Reshaping a nanobody against Arabidopsis glycosyltransferase family protein 64 C3

The starting design is a 123-residue nanobody that rests all three CDR loops and part of its framework on the target, glycosyltransferase family protein 64 C3 from Arabidopsis thaliana. Every structure and binding outcome here is predicted, and nothing has been measured.

Target sequence: DPDPCDATNQREFQKLRSDQITVLINGYSEYRIPLLQTIVASYSSSSIVSSILVLWGNPSTPDQLLDQLYQNLTQYSPGSASISLIQQSSSSLNARFLPRSSVDTRAVLICDDDVEIDQRSLEFAFSVWKSNPDRLVGTFVRSHGFDLQGKEWIYTVHPDKYSIVLTKFMMMKQDYLFEYSCKGGVEMEEMRMIVDQMRNCEDILMNFVAADRLRAGPIMVGAERVRDWGDARNEEVEERVRDVGLSSRRVEHRKRRGNCIREFHRVMGKMPLMYSYGKVVNSVGEQGLCRKAGKLVFCDRD

Starting nanobody: QVQLQESGGGLVQPGGSLRLSCAASGFTFSDYWMSWVRQAPGEGREWVSDISGSGGYTYYADSVKGRFTIARDNVKNTLYLLMDSLKSDDTAVYYCARELYYDSRGEGYFDYWGQGTQVTVSS

A model of the two together, with the target as the first chain:
């Protein structure tokens, strides 16, 4: 698209497809290509997926490799979904949220190249999203918090609430692409620059955008099967860099993302993130355990 | 062509100091976070420190905090690690690495590495 922010290219929501989704999946590393191919093949087989856009974020990748990748993606993905490979002009994380004229569905699924959920759970997430089209819907969540001792916002995990959906699996209204990339004036320009400076935190900024617009938190959905290939991502790179320092790196990660939250708060002058509680699961099974004839069974069962 | 070249390693006594340098070329140095990563004999690699493109944010592994200082000179395209109060546990090959980050887990992706420089702390 020559100008992703040309408003005349935005389609009316009511004219977009309501029965399917577009998958936007990032790729960067040659090492992860076999996994990327597996995930694309899996999602392309679902009847609810109209198209998959593979957003290739490494501008230094040779054209020959990209041509081979595209051939493999189409050859090994037998479903009816259309598959595109888009080489991004920069490594900016903000570029994953650019609006694109080829997106003709109301919903988009933002995902990474190292996490896969099963088809039934993908379809369930879409059902939840259709009932809540203005909310971010995802399977991996985190929280903001306020550290009283340090008197500052932090990035954290709470056991019973959340406010942030991760791009590992984030389903949302396609309008948020335009909101993130094209609107909000100087405030959003500065916050997108913070993402570039941190080379991190585009997911947190999308959560800020959605929460501010809607005045509501995201929705967590359960998945029946999850493949999280994060360890596999590191194996060939790990021959040079092992994850033996994960605890110290994990602390740095939390601090860096906490810095993003504080910077976004500073720029906006408010904290729009809101907590959500509970996880939506694809089950109407029995609630709790009851003792019946000396055995523990689910309550409300015949 | 992205290149990273470390120098400044050597043999030093416990309690001593060294300054490592990493000359960078082939990319806009100030746009990228840079890291130091070390590997002791027979061990896996351990992340040591990183620094933002502008130099405004720095982070350290607990094992080196207070003893090591990361810095960069964006005019000279050089990354530094000043190591003080060195211990035998600091003996390792030290690598300069360029971070490019897509992973919400925060483990970082290092797309280019130097060849490493040996630091040996021995009495």
């Amino acid at each position: 698209d020559p100008d992703p922010c040309d408003a005349t290219n935005q389609r009316e929501f009511q004219k977009l497809r309501s029965d399917q989704i577009t998958v936007l999946i990032n790729g960067y590393s040659e090492y992860r290509i076999p996994l990327l191919q597996t995930i694309v093949a899996s999602y392309s087989s679902s009847s609810i997926v109209s198209s998959i856009l593979v957003l290739w974020g490494n501008p230094s990748t040779p054209d020959q490799l990209l041509d081979q990748l595209y051939q493999n993606l189409t050859q090994y993905s037998p479903g009816s979904a259309s598959i595109s490979l888009i080489q991004q002009s920069s490594s900016s994380l903000n570029a994953r949220f650019l609006p694109r004229s080829s997106v003709d569905t109301r919903a988009v699924l933002i995902c990474d190249d190292d996490v896969e959920i099963d088809q039934r759970s993908l379809e369930f997430a879409f059902s939840v999203w259709k009932s809540n089209p203005d909310r971010l819907v995802g399977t991996f969540v985190r929280s903001h918090g306020f550290d009283l001792q340090g008197k500052e916002w932090i990035y954290t995990v709470h056991p019973d609430k959340y406010s942030i959906v991760l791009t590992k699996f984030m389903m949302m209204k396609q309008d948020y692409l335009f909101e993130y990339s094209c609107k909000g004036g100087v405030e959003m320009e500065e916050m997108r620059m913070i993402v570039d400076q941190m080379r991190n935190c585009e997911d947190i900024l999308m959560n800020f955008v959605a929460a501010d617009r809607l005045r509501a938190g995201p929705i967590m959905v359960g998945a029946e099967r999850v493949r999280d290939w994060g360890d596999a991502r590191n194996e060939e790179v790990e021959e040079r860099v092992r994850d033996v320092g994960l605890s110290s790196r994990r602390v740095e990660h939390r601090k860096r993302r906490g810095n993003c939250i504080r910077e976004f708060h500073r720029v906006m002058g408010k904290m729009p993130l809101m907590y959500s509680y509970g996880k939506v699961v694809n089950s109407v099974g029995e609630q709790g355990l009851c003792r019946k004839a000396g055995k523990l069974v689910f309550c409300d069962r015949d | 062509q992205v290149q990273l070249q470390e120098s400044g390693g050597g043999l030093v006594q416990p309690g001593g100091s060294l300054r490592l340098s990493c000359a960078a070329s082939g990319f806009t140095f100030s746009d990228y976070w840079m890291s130091w990563v070390r590997q002791a004999p027979g061990e896996g690699r351990e992340w040591v420190s990183d620094i933002s493109g502008s130099g405004g944010y720095t982070y350290y592994a607990d094992s080196v905090k207070g003893r090591f200082t990361i810095a960069r000179d964006n005019v000279k395209n050089t990354l530094y690690l000043l190591m003080d109060s060195l211990k035998s546990d600091d003996t390792a090959v030290y690598y300069c690495a360029r971070e490019l980050y897509y992973d919400s887990r925060g483990e970082g992706y290092f797309d280019y590495w130097g060849q490493g420089t040996q630091v040996t702390v021995s009495s």

Numbering is sequential along each chain and follows no antibody scheme. The binder's Trp33, Trp47, Tyr57 and Tyr59 cover a largely helical target surface around Met198 and Glu252, while its Asp50 and Glu99 form salt bridges with target Arg249 and Arg256. Farther along CDR3, Tyr102 lies against target Tyr28 and Leu93.

1. Does R105Y help or hurt predicted binding? It helps slightly. In CDR3, Arg105 forms a salt bridge with target Asp114 but sits near the positive Arg32 and Lys168. Tyr105 gives up the bridge and lies against target Arg142, Lys168 and Asp231. Relief of charge repulsion may explain the gain, although the pose also moves. This variant becomes the running best.

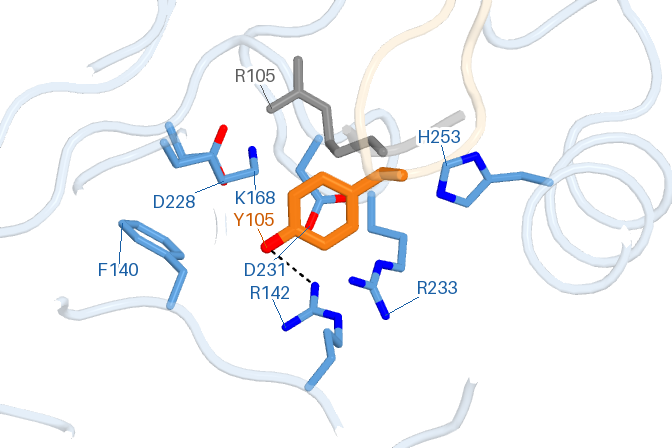
R105Y, with the old side chain in gray, the new one in orange and target residues, including Arg142, Lys168 and Asp231, in blue. Only one of the repeated predictions is pictured each time, with dashes for its possible hydrogen bonds; the text goes by what most predictions agree on, which may be fewer bonds.

2. Does Y105S leave the target bound more firmly than the running best does? No, it is predicted to be held about as firmly. The ring's packing against target Arg142, Lys168 and Asp231 gives way to a serine hydrogen bond with the backbone of target Gly230, and the binder repositions. The ring therefore seems dispensable, but the running best keeps Tyr105.

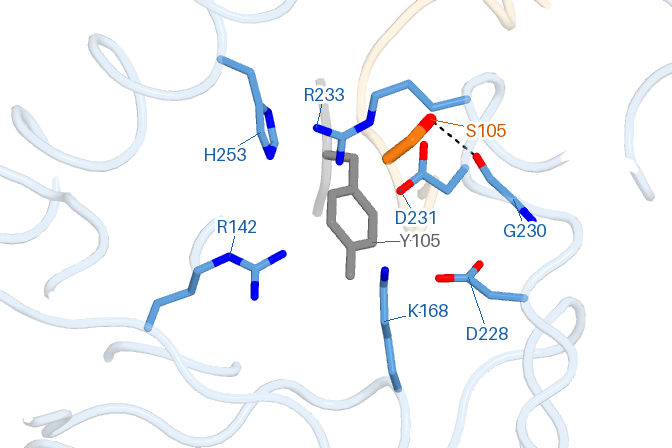
Y105S beside target Arg142, Lys168, Gly230 and Asp231.

3. What is the expected binding outcome of Y105S+Y112S? It is likely comparable to the running best. This time Ser105 replaces the ring contacts with hydrogen bonds to target Lys168 and Asp231. Position 112, late in CDR3, has no lasting target contact as either tyrosine or serine, which may be why it tolerates the change. Neither replacement is kept.

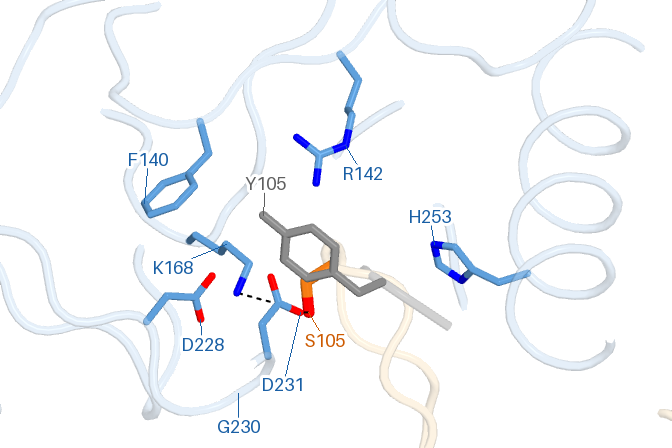
Y105S among target Phe140, Arg142, Lys168 and Asp231.

4. Is S104D+Y105S expected to increase the binder's affinity? No real change is expected. Ser104 touches target Leu166 and hydrogen-bonds through its backbone to His253. Asp104 retains these contacts and adds salt bridges to target Arg142 and Arg257, plus hydrogen bonds to Tyr155 and His253. Ser105 trades the ring contacts for a backbone bond to target Arg250. The cost of stripping water from the carboxylate may cancel the new attractions, and the running best stands.

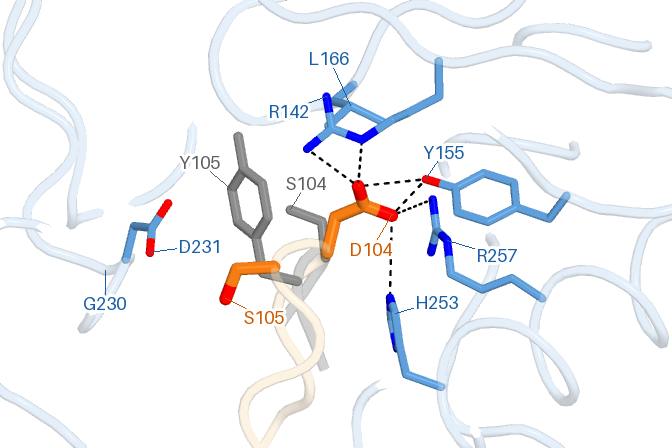
S104D+Y105S with target Arg142, Tyr155, His253 and Arg257.

5. Does S104E+Y105S help or hurt modelled binding? It does neither. Glu104 keeps serine's contacts and adds a hydrogen bond to target Thr167, but brings its charge near the target's acidic Asp112, Glu202 and Asp203. Ser105 bonds to the backbone of target Gly230. Attraction and repulsion plausibly balance, and the pair is not carried forward.

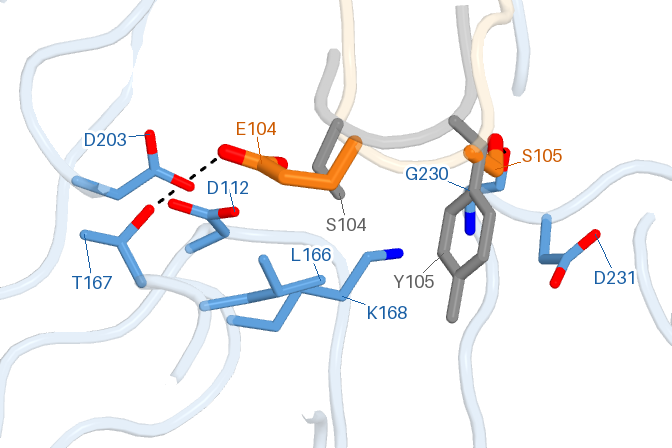
S104E+Y105S with target Asp112, Thr167, Asp203 and Gly230.

6. Does D103G+Y105S leave the target bound more firmly than the running best does? Yes, more firmly in the prediction. The binder's Asp103 sits near the like-charged target Asp114, whereas Gly103 only grazes target Asn200 and Arg257. Of the tyrosine's partners, Ser105 keeps just target Lys168. Since Y105S alone is neutral, the gain points to D103G, perhaps through reduced repulsion or a more flexible loop. Both replacements enter the running best.

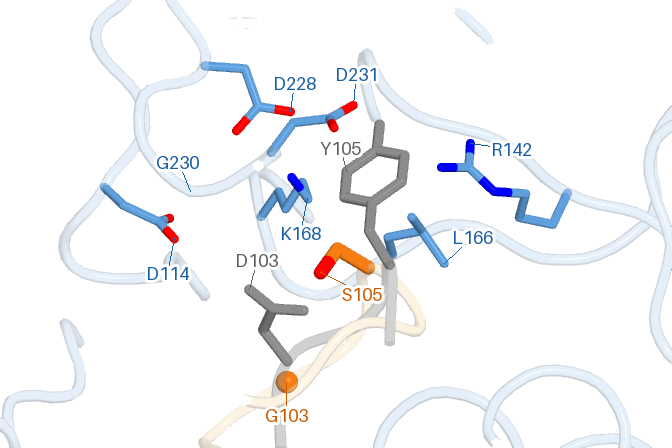
D103G+Y105S near target Asp114, Arg142, Lys168 and Asp231.

7. How is L100R+G103S+S104G expected to bind relative to the running best? It is likely comparable. In an altered pose, Arg100 in CDR3 keeps leucine's contact with target Tyr28 and gains a salt bridge to Asp243, but approaches the target's positive Arg32. Ser103, like glycine, makes only glancing contact, and Gly104 loses serine's hydrogen bonds to target Asp112 and Thr167. Gains and losses may offset each other, and none of these replacements is kept.

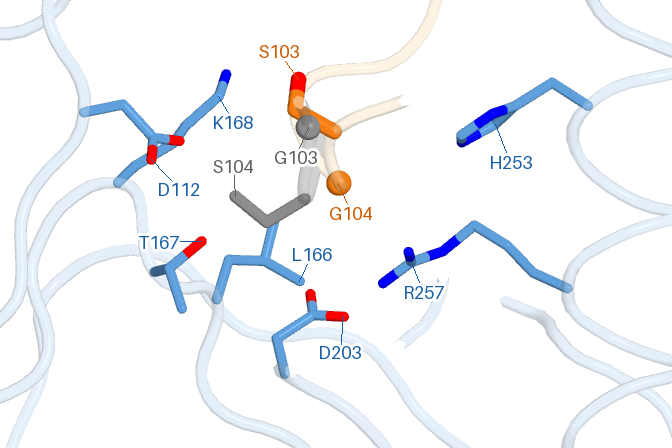
G103S+S104G near target Asp112, Thr167, His253 and Arg257.

8. Is G103D+G106S expected to increase affinity? No, it is expected to stay about the same. Where Gly103 hardly meets the target, Asp103 forms a salt bridge with target Arg32, though close to the acidic run from Asp112 to Asp114. Binder position 106 only brushes the surface as either glycine or serine. The bridge may compensate for the acidic neighbors, and the running best is unchanged.

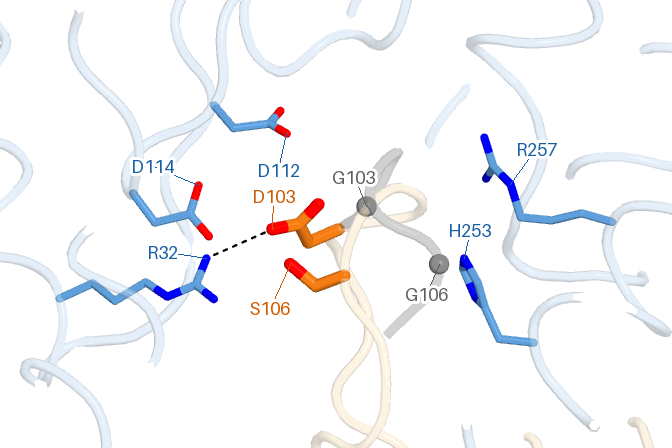
G103D+G106S beside target Arg32, Asp112, Asp114 and His253.

9. Does G103D+G106D help or hurt predicted binding? It hurts. Both glycines make little contact, whereas Asp103 pairs with target Arg96 and Asp106 with target Arg142. However, the pose changes, Asp103 lands near target Asp112, Glu202 and Asp203, and the binder's Tyr59 loses its packing against target Lys255 and Arg256. Only position 106 differs from variant 8, so aspartate there may pull the loop into a poorer arrangement. The pair is dropped.

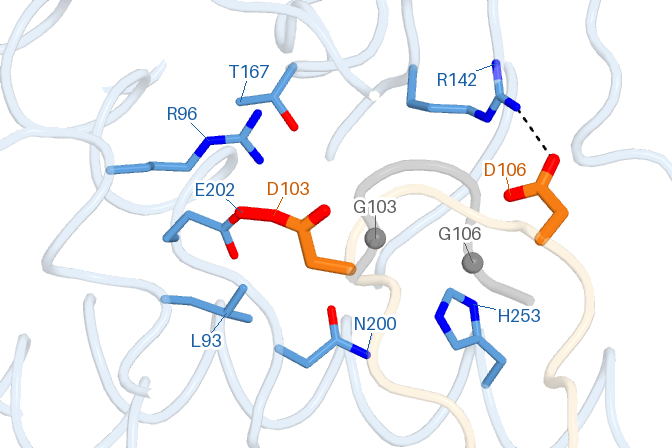
G103D+G106D with target Leu93, Arg96, Arg142 and Glu202.

10. Does Y59F+G103D leave the target held more firmly than the running best does? Yes, the computed binding is firmer. In CDR2, Tyr59 lies against target Glu252, Lys255 and Arg256. As the binder resettles, Phe59 leaves Glu252 and adds target Met198 and Asn259, while Asp103 only skims target Arg32. Elsewhere, the binder's Tyr101 gains hydrogen bonds to target Ser91 and Arg199. This design differs from the less favored variant 2 only by Y59F, so the credit goes to phenylalanine, whose ring may fit better beside methionine without a hydroxyl. Both replacements are carried forward.

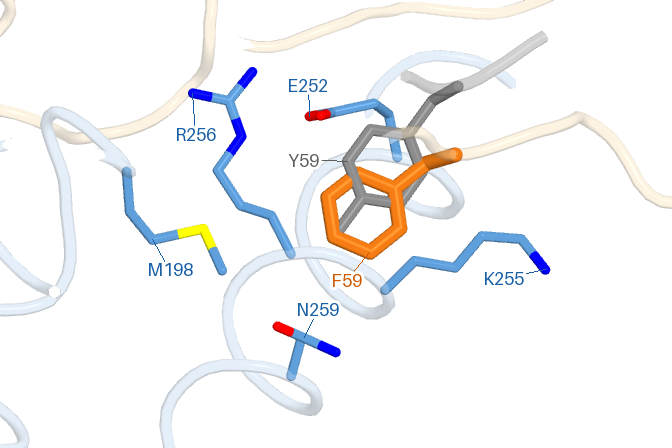
Y59F among target Met198, Glu252, Lys255, Arg256 and Asn259.

11. What binding outcome is expected from S104K? It is likely comparable to the running best. Ser104 now touches target Asp112 and hydrogen-bonds to Asp113. In a shifted pose, Lys104 instead forms salt bridges with target Glu202 and Asp203, but also nears the target's Arg96 and Arg257. These mixed charges seem to offer no net reward, so Ser104 stays.

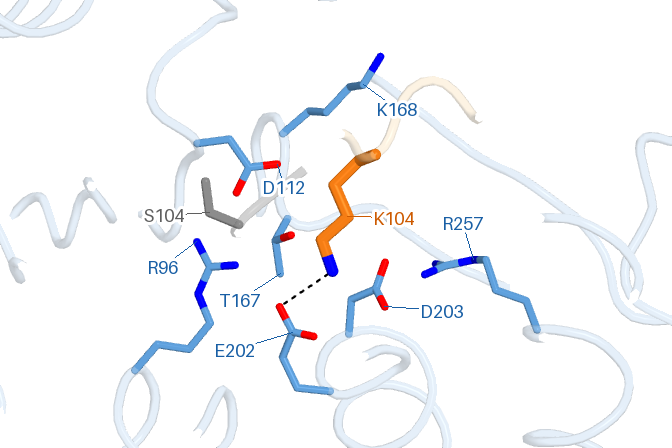
S104K, with the old binder laid onto the new pose, near target Arg96, Glu202, Asp203 and Arg257.

12. Is Y101F+D103G+S105D expected to increase affinity? No, a decrease is expected. Phe101 touches target Tyr28 and Leu93 but loses tyrosine's hydrogen bonds to target Ser91 and Arg199. Binder position 103 remains scarcely in contact, while Asp105, unlike the loosely placed serine, forms a salt bridge with target Arg142. The binder's Tyr102 also loses its bond to target Asn26. The missing hydrogen bonds are a plausible cause, though no single replacement can be blamed. The running best stands.

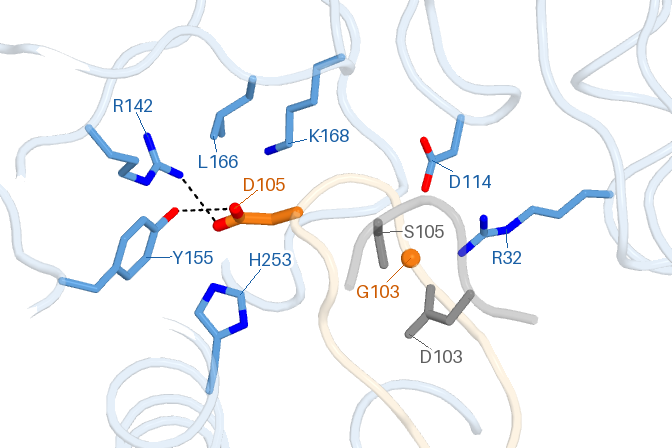
D103G+S105D with target Arg32, Asp114, Arg142 and Tyr155.

13. Does F59Y+S105T help or hurt modelled binding? It hurts greatly. Tyr59 hydrogen-bonds to target Asn259 but exchanges phenylalanine's contact with target Met198 for Glu252, and the pose moves. Thr105 rests against target Lys168, whereas serine makes only light contacts. Variant 10 suggests that the restored hydroxyl is the main problem, although threonine may contribute. Neither replacement is kept.

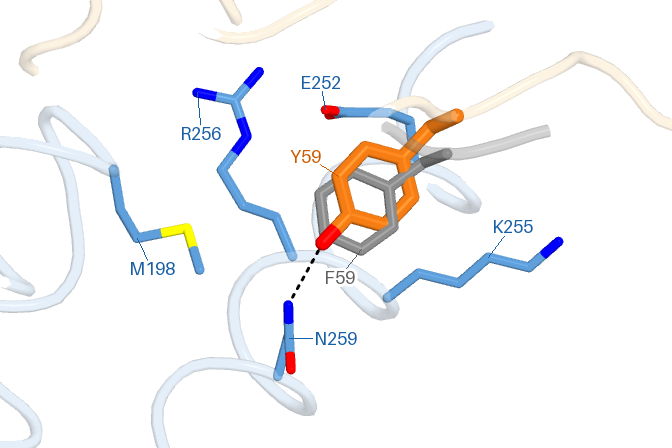
F59Y beside target Met198, Glu252 and Asn259.

14. Does F59Y+S104T leave the target bound more firmly than the running best does? No, it is predicted to be bound far less firmly. Tyr59 again leaves target Met198 for Glu252. Thr104 preserves serine's contacts with target Asp112 and Asp113 and adds a hydrogen bond to target Arg32. F59Y, shared with the previous variant, is the likelier cause, though the contacts do not fully explain so large a loss. This pair is also dropped.

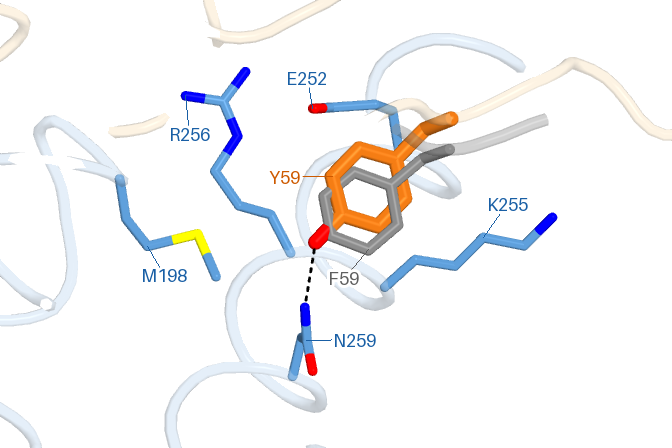
F59Y with target Met198, Glu252, Lys255, Arg256 and Asn259.

The best design overall is variant 10, which has a confidently modelled interface and is predicted to bind far better than the start. Because binder position 103 has returned to aspartate, the net change is Y59F+R105S.

Final nanobody: QVQLQESGGGLVQPGGSLRLSCAASGFTFSDYWMSWVRQAPGEGREWVSDISGSGGYTFYADSVKGRFTIARDNVKNTLYLLMDSLKSDDTAVYYCARELYYDSSGEGYFDYWGQGTQVTVSS

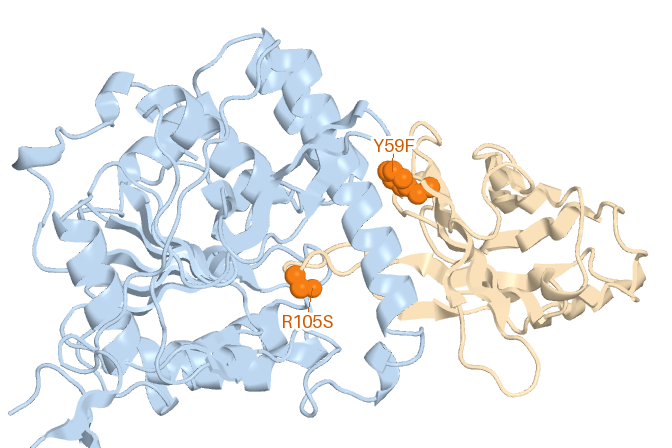
The final complex, with the target in pale blue, the binder in pale orange and the side chains changed by Y59F+R105S as orange spheres.

For this target, the predictions most clearly favor a nonpolar aromatic ring at binder position 59, where phenylalanine joins Trp33 and Tyr57 around target Met198. The binder's acidic Asp50 and Glu99 pair with target Arg256, and its Trp47, Tyr109, Phe110 and Trp113 extend the packing, though these supporting positions are untested. In CDR3, Tyr101 and Tyr102 provide both packing and hydrogen bonds, so their hydroxyls appear worth keeping.

The tip of CDR3 faces intermingled positive and negative target residues, and the predictions favor uncharged serine or tyrosine over arginine at 105. Serine suffices at 104 and glycine at 106. At 103, glycine helps in the Tyr59 background, while aspartate is accommodated alongside Phe59. The predictions argue against tyrosine at 59, aspartate at 106 together with Asp103, and the combination Y101F+D103G+S105D. They also give no reason to add a charge at the loop tip just to make a salt bridge, since a like charge often lies close by.